Mutating a minibinder against a VapC family toxin

The target is a bacterial VapC family toxin from a type II toxin-antitoxin system.

Target sequence: MRKVLIDTNMYSAFKRGNKDIVSAFQHIDYIGINIVVLAELYAGFKGSKKENSNRIELESFINSPRVHFINNDMDTADFYAQIFNSLKKKGTPIPTNDIWIAASALQNGLALFTLDKHFQYVDGLILK

Starting binder sequence: MTQEELAEEIVEKKKRMLEKAEREGISPEIRENLSRLFLALEIAARSLRNPRKRVKNAGRNFVDYVRETPELASFAGELAELRRLLEEFLA

Predicted starting complex, target first:
Amino acid sequence: MRKVLIDTNMYSAFKRGNKDIVSAFQHIDYIGINIVVLAELYAGFKGSKKENSNRIELESFINSPRVHFINNDMDTADFYAQIFNSLKKKGTPIPTNDIWIAASALQNGLALFTLDKHFQYVDGLILK
Amino acid sequence: MTQEELAEEIVEKKKRMLEKAEREGISPEIRENLSRLFLALEIAARSLRNPRKRVKNAGRNFVDYVRETPELASFAGELAELRRLLEEFLA
Repeated sequence: MRKVLIDTNMYSAFKRGNKDIVSAFQHIDYIGINIVVLAELYAGFKGSKKENSNRIELESFINSPRVHFINNDMDTADFYAQIFNSLKKKGTPIPTNDIWIAASALQNGLALFTLDKHFQYVDGLILK
Repeated sequence: MTQEELAEEIVEKKKRMLEKAEREGISPEIRENLSRLFLALEIAARSLRNPRKRVKNAGRNFVDYVRETPELASFAGELAELRRLLEEFLA
């Protein structure tokens, strides 16, 4: 899959220089990053002595030609409701923020590039 | 065509494609991914909001997966039939 959405942990793994992840990013034409991921990253930066440098690094990443910021809208909320109810029926809940990220991936027709296996329970979601 | 007609056609194409995949010995992982892609299309086709945009996006994800999966090279015809169906709805 050459077009992906990434989650918070995938961004962090990429910035830490994980060789397999850095190599995988070289073959991706479109990298989506959702507003919820930005919120999680900002929250984590505020607990760090390196907040300013981390913000500069993230801004540089977002400004890369292959990286596309993706906001939530009414359509995202609709996907959220579908996923939430599906996971409840299955008895396999996942964290609320992960539901928003999955909703964004489905809404935009993107595979999700993630290290978290929780996403396997989301109907119709393709994992890279 | 209507959303209901589209959903019925997607289910029929899903049945045929997954049966061919099993018959040809396509790995369980790839067959599961095909099933997930069809489910995304079914959800999109039955959506109350923006069904055309949702079908377009789910369809693009499906097309990309098949084209990027060498084991599915023999499914070009099935992919073409699915694409024509989606294009008819999107027209």

The structures and binding effects described here are a prediction model's best guesses, and none has been measured.

Step 1. Q: The binder's loop residue Ser47 grazes the target's Gln82, while Asn57, in helix 3, hydrogen-bonds to the backbone of target Gln107 and rests against Asn108. What do S47N and N57Q do together? A: Predicted affinity is far lower, so the starting design remains the running best. The variant cannot be placed reliably on the target. The longer glutamine may misplace its amide, but either mutation could be responsible.

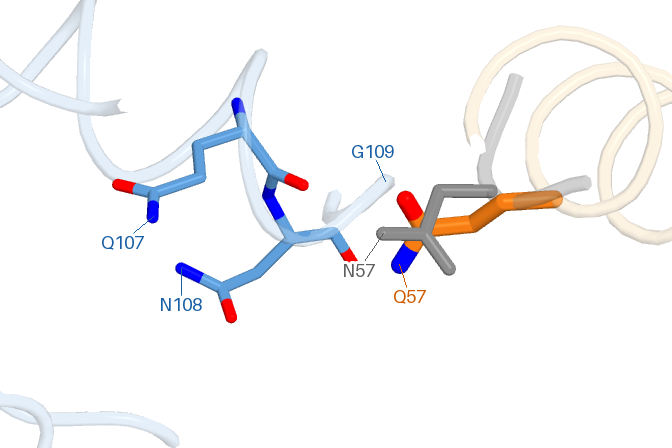
N57Q beside target Gln107, Asn108 and Gly109, with the old side chain gray, the new one orange and the target's residues blue. Each close-up shows one of several predicted models, with close polar atoms joined by dashes; the text follows the consensus of the predictions, so the two can differ.

Step 2. Q: What if N57S alone replaces the binder asparagine that bonds to target Gln107? A: This is predicted to be very harmful and is dropped. No dependable binding mode emerges. Serine can form hydrogen bonds, but it is probably too short to reach the same backbone.

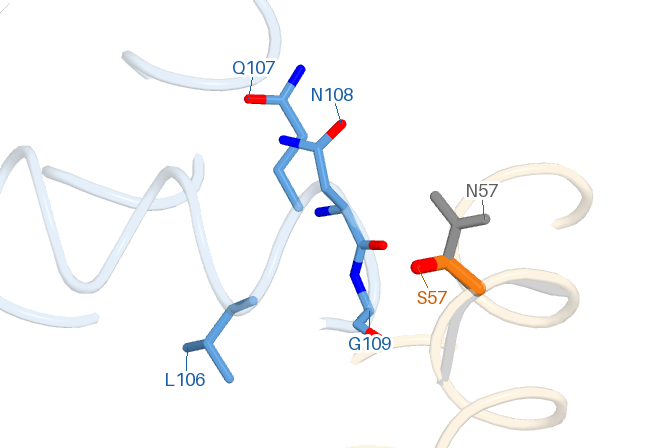
N57S laid onto the earlier design's pose, near target Leu106 to Gly109.

Step 3. Q: Arg36, in binder helix 2, hydrogen-bonds to the backbone of target Gln120, Val122 and Leu125, and binder Tyr65 leans on target Met1. How do R36F and Y65F fare? A: The pair gives much lower predicted affinity and is discarded. Its position on the target is uncertain. Both mutations remove polar groups, and a phenyl ring may suit exposed backbone poorly, though their effects cannot be separated.

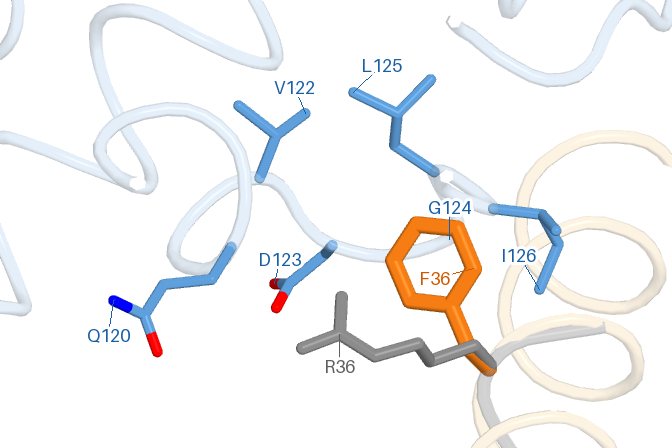
R36F laid onto the earlier design's pose, near target Gln120 and Val122 to Ile126.

Step 4. Q: Binder Leu37, in helix 2, lies against target Ile126, and binder Asn57 bonds to target Gln107. What follows from L37M with N57Y? A: Predicted affinity is again far lower, and the running best stands. There is no trustworthy complex to inspect. Tyrosine probably cannot reproduce the small amide's bond, while methionine's share is unknown.

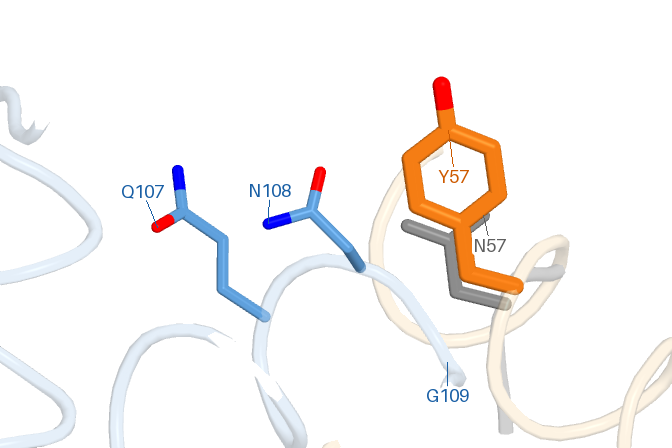
N57Y beside target Gln107, Asn108 and Gly109.

Step 5. Q: In binder helix 3, Tyr65 touches target Met1 and Glu68 hydrogen-bonds to that residue's backbone. What is the effect of Y65V and E68Q? A: They are predicted to be harmful and are not kept. Val65 makes no consistent contact, and Gln68 rests against target Arg2 instead. A looser hold on the start of the target chain is a plausible cause, with either mutation contributing.

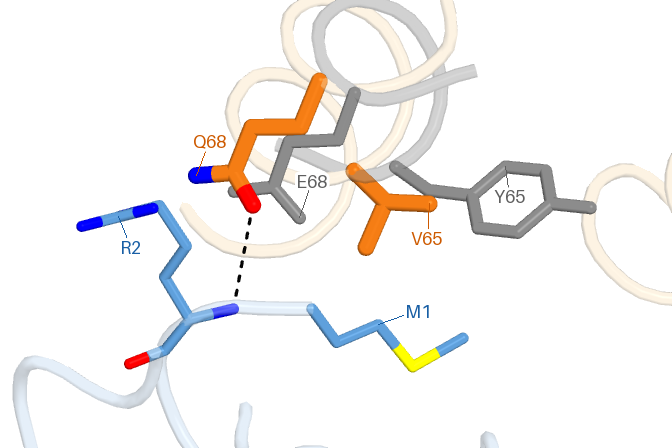
E68Q and Y65V near target Met1 and Arg2.

Step 6. Q: How does E68R, reversing the charge of the binder glutamate bonded to target Met1, compare with the running best? A: Its predicted affinity is much lower, so it is set aside. The model settles on no convincing arrangement. The target's nearby Arg2 and Lys3 are positive and would probably repel another arginine.

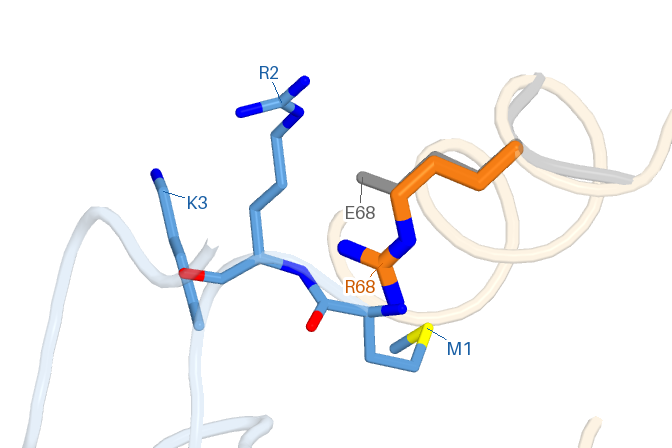
E68R laid onto the earlier design's pose, near target Met1, Arg2 and Lys3.

Step 7. Q: Binder Leu37 contacts target Ile126, and Asp64, in binder helix 3, only brushes target Met1 and Lys3. What happens with L37E and D64N? A: The combination is predicted to be very harmful and is dropped. With the docking uncertain, two explanations remain open: a charge placed against nonpolar isoleucine, and a negative charge removed from beside lysine.

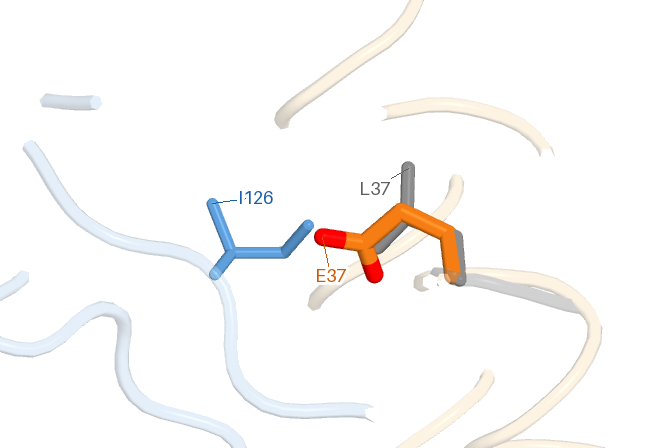
L37E laid onto the earlier design's pose, near target Ile126.

Step 8. Q: What about L37Y by itself, at the binder leucine that meets target Ile126? A: Predicted affinity is far lower, leaving the starting design in place. No reliable complex is found. This mutation stands alone, so it suggests that leucine's shape matters and that a large, rigid ring fits poorly.

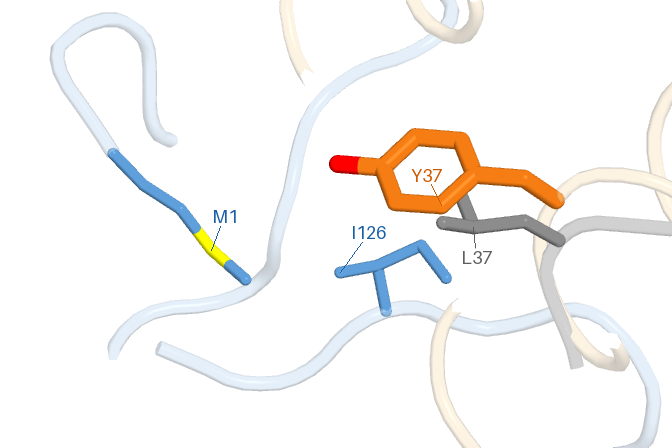
L37Y near target Met1 and Ile126.

Step 9. Q: Ile43, in binder helix 2, skims target Gln82 and Asp123. Arg60, in helix 3, hydrogen-bonds to the backbone of target Asn108 but sits near the like-charged Lys3. What do I43A and R60E bring? A: They are predicted to be harmful and are left behind. The binder's placement becomes doubtful. Glutamate should relieve the repulsion but cannot donate arginine's hydrogen bond, and alanine offers less nonpolar surface, so either loss might outweigh the relief.

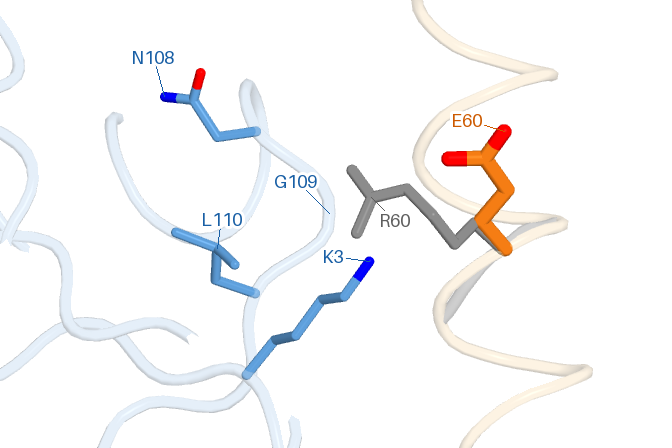
R60E laid onto the earlier design's pose, near target Lys3, Asn108, Gly109 and Leu110.

Step 10. Q: Asn61, in binder helix 3, sits against target Gly109. What comes of lengthening it with N61Q? A: Predicted affinity is far higher, and this becomes the running best. Gln61 still touches Gly109, and the new contacts appear elsewhere. Binder Arg60 bonds to the Gly109 backbone, binder Asp64 forms a salt bridge with target Lys3, and binder Ile43 meets target Asp123. The extra methylene may let the binder seat better, since the residue's own contact does not explain the gain.

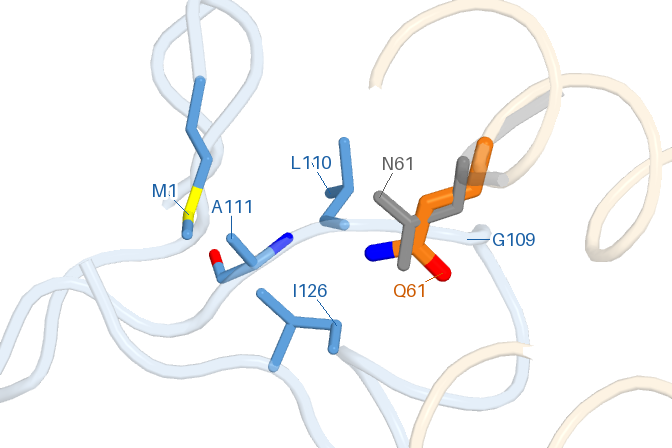
N61Q near target Met1, Gly109, Leu110, Ala111 and Ile126.

Step 11. Q: Binder Asp64 now pairs with target Lys3. What does D64R do in this setting? A: It is predicted to be very harmful and is not carried forward. Arg64 bonds to the backbone of target Gly109 but presses a positive charge against Lys3. Binder Arg60 is no longer near Lys3 and loses its bonds to target Asn108 and Gly109. Repulsion in place of attraction, along with a displaced neighbour, probably accounts for the drop.

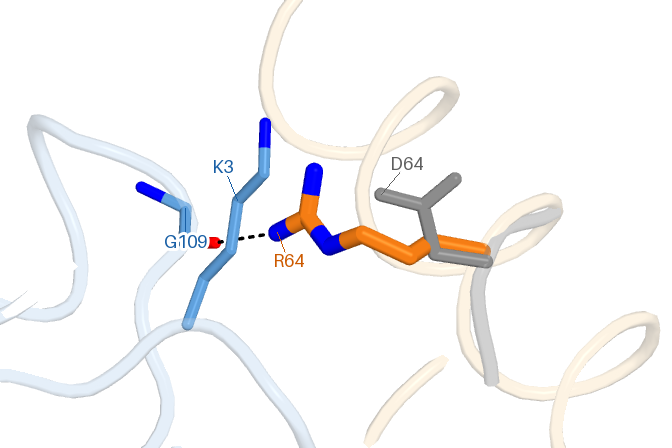
D64R near target Lys3 and Gly109.

Step 12. Q: Asn33, in binder helix 2, touches target Ile126. How does N33D turn out? A: The mutation is predicted to be harmless, but with no clear gain the running best keeps asparagine. Asp33 only just reaches Ile126, which suggests that this contact contributes little.

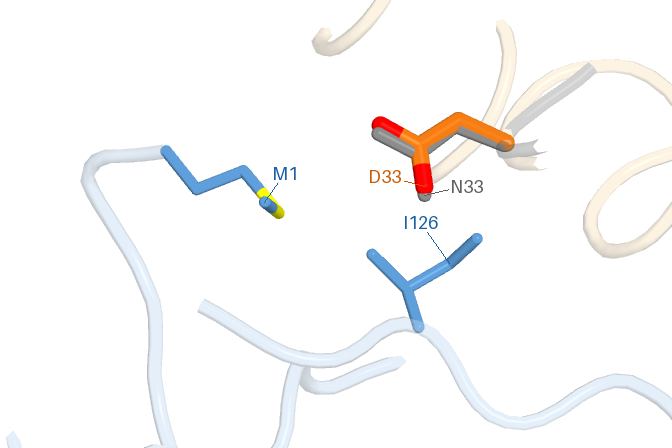
N33D near target Met1 and Ile126.

Step 13. Q: Binder Arg36 bonds to the backbone of target Gln120, Val122 and Leu125, and also touches Gly124 and Ile126. What is the result of R36E? A: Predicted affinity is about the same, and arginine stays. Glu36 bonds to the Gly124 backbone and still lies against Gly124 and Ile126. This loop apparently accepts long polar side chains of either charge, so losing arginine's particular bonds may not explain step 3.

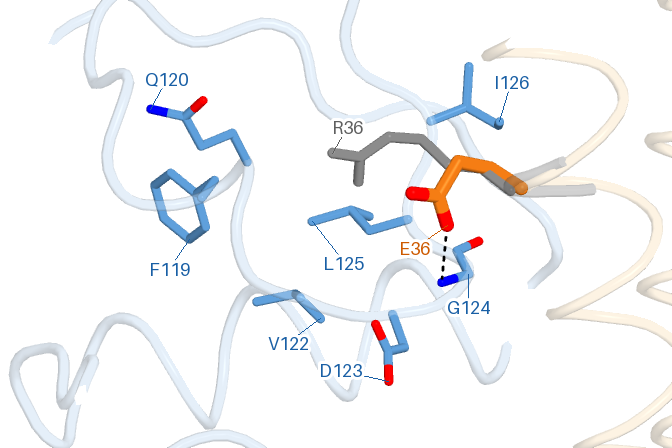
R36E near target Phe119, Gln120 and Val122 to Ile126.

Step 14. Q: In the running best, binder Asn57 still bonds to the backbone of target Gln107. Where does N57F lead? A: Predicted affinity is lower, and the mutation is rejected. Phe57 rests against target Asn108 but cannot make the hydrogen bond. Together with the serine, glutamine and tyrosine variants, this suggests that the site needs asparagine's particular reach and polarity.

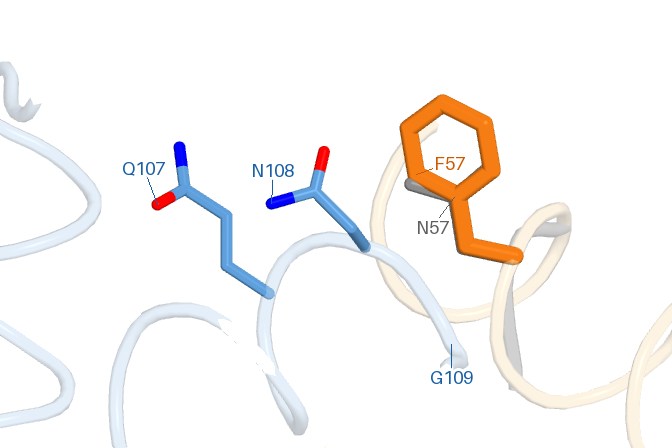
N57F beside target Gln107, Asn108 and Gly109.

Step 15. Q: Leu39, in binder helix 2, lies against target Asp123 and Gly124, while binder Ser47 has no consistent partner. What do L39V and S47M change? A: The pair is predicted to be helpful and joins N61Q in the running best. Val39 keeps leucine's contacts, and Met47 reaches target Phe79. Binder Ile43 shifts from target Asp123 to Phe79, and binder Arg36 eases away from target Gln120. Binder Arg49 takes over the salt bridge to target Asp78 from binder Arg54, which now bonds to the backbone of target Gln107. Covering Phe79 with nonpolar side chains is a likely benefit, but neither mutation is tested alone.

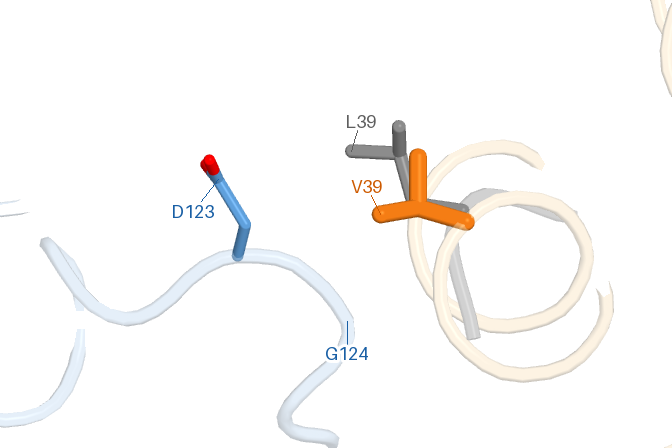
L39V beside target Asp123 and Gly124.

Step 16. Q: Binder Ile43 now contacts target Phe79 and Gln82, and binder Glu68 touches target Arg2. How do I43S and E68Y compare? A: Predicted affinity is lower, so neither is kept. Ser43 hydrogen-bonds to Gln82 but leaves Phe79, Tyr68 stays against Arg2, and binder Met47 picks up target Asp78. The cost could come from uncovering Phe79, from losing a negative charge beside Arg2, or from both.

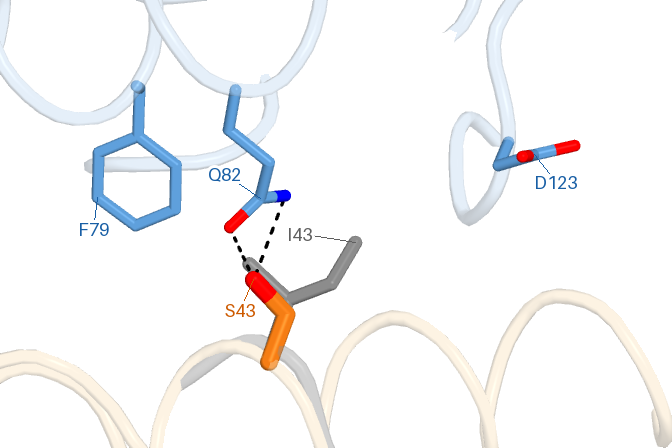
I43S near target Phe79, Gln82 and Asp123.

The best design overall is the one from step 15, carrying L39V, S47M and N61Q. Its modelled interface is confident, and its predicted affinity is far higher than that of the starting design.

Final binder sequence: MTQEELAEEIVEKKKRMLEKAEREGISPEIRENLSRLFVALEIAARMLRNPRKRVKNAGRQFVDYVRETPELASFAGELAELRRLLEEFLA

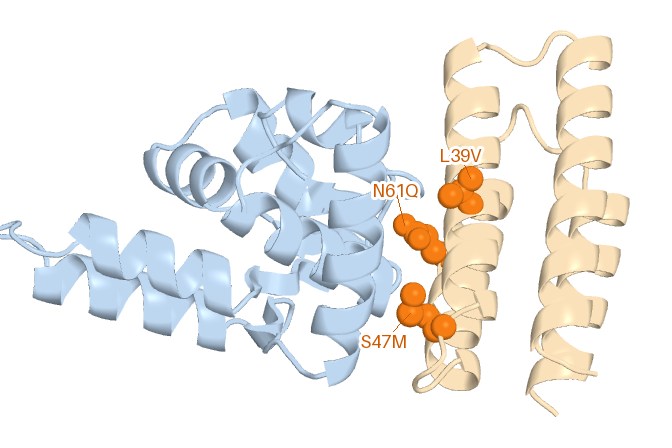
The whole final complex, with the target pale blue, the binder pale orange and the side chains that differ from the start shown as orange spheres.

What does this target want from a binder? Along the target's Gln107 to Gly109 stretch, the predictions favor polar binder side chains of the right length: asparagine at 57, glutamine at 61 and, less certainly, arginine at 60. Glutamine 61 gives the clearest predicted gain from a single mutation.

They also favor nonpolar contacts, with binder Leu37 against target Ile126 and binder Ile43 and Met47 over target Phe79, although the evidence for the last two comes from paired mutations. Binder Val39 and Ala40 lie along the target loop around Gly124, and binder Tyr65 covers target Met1.

Charge is best matched locally. The predictions favor keeping binder Asp64 and Glu68 near the target's positive Arg2 and Lys3. Binder Arg49 and Arg54 pair with target Asp78 and Asp75 in the final model, though neither is mutated here. Binder positions 33 and 36 look more tolerant, accepting aspartate and glutamate respectively. The changes the predictions most clearly advise against are arginine at 64 or 68, tyrosine at 37, and a shorter or aromatic side chain at 57.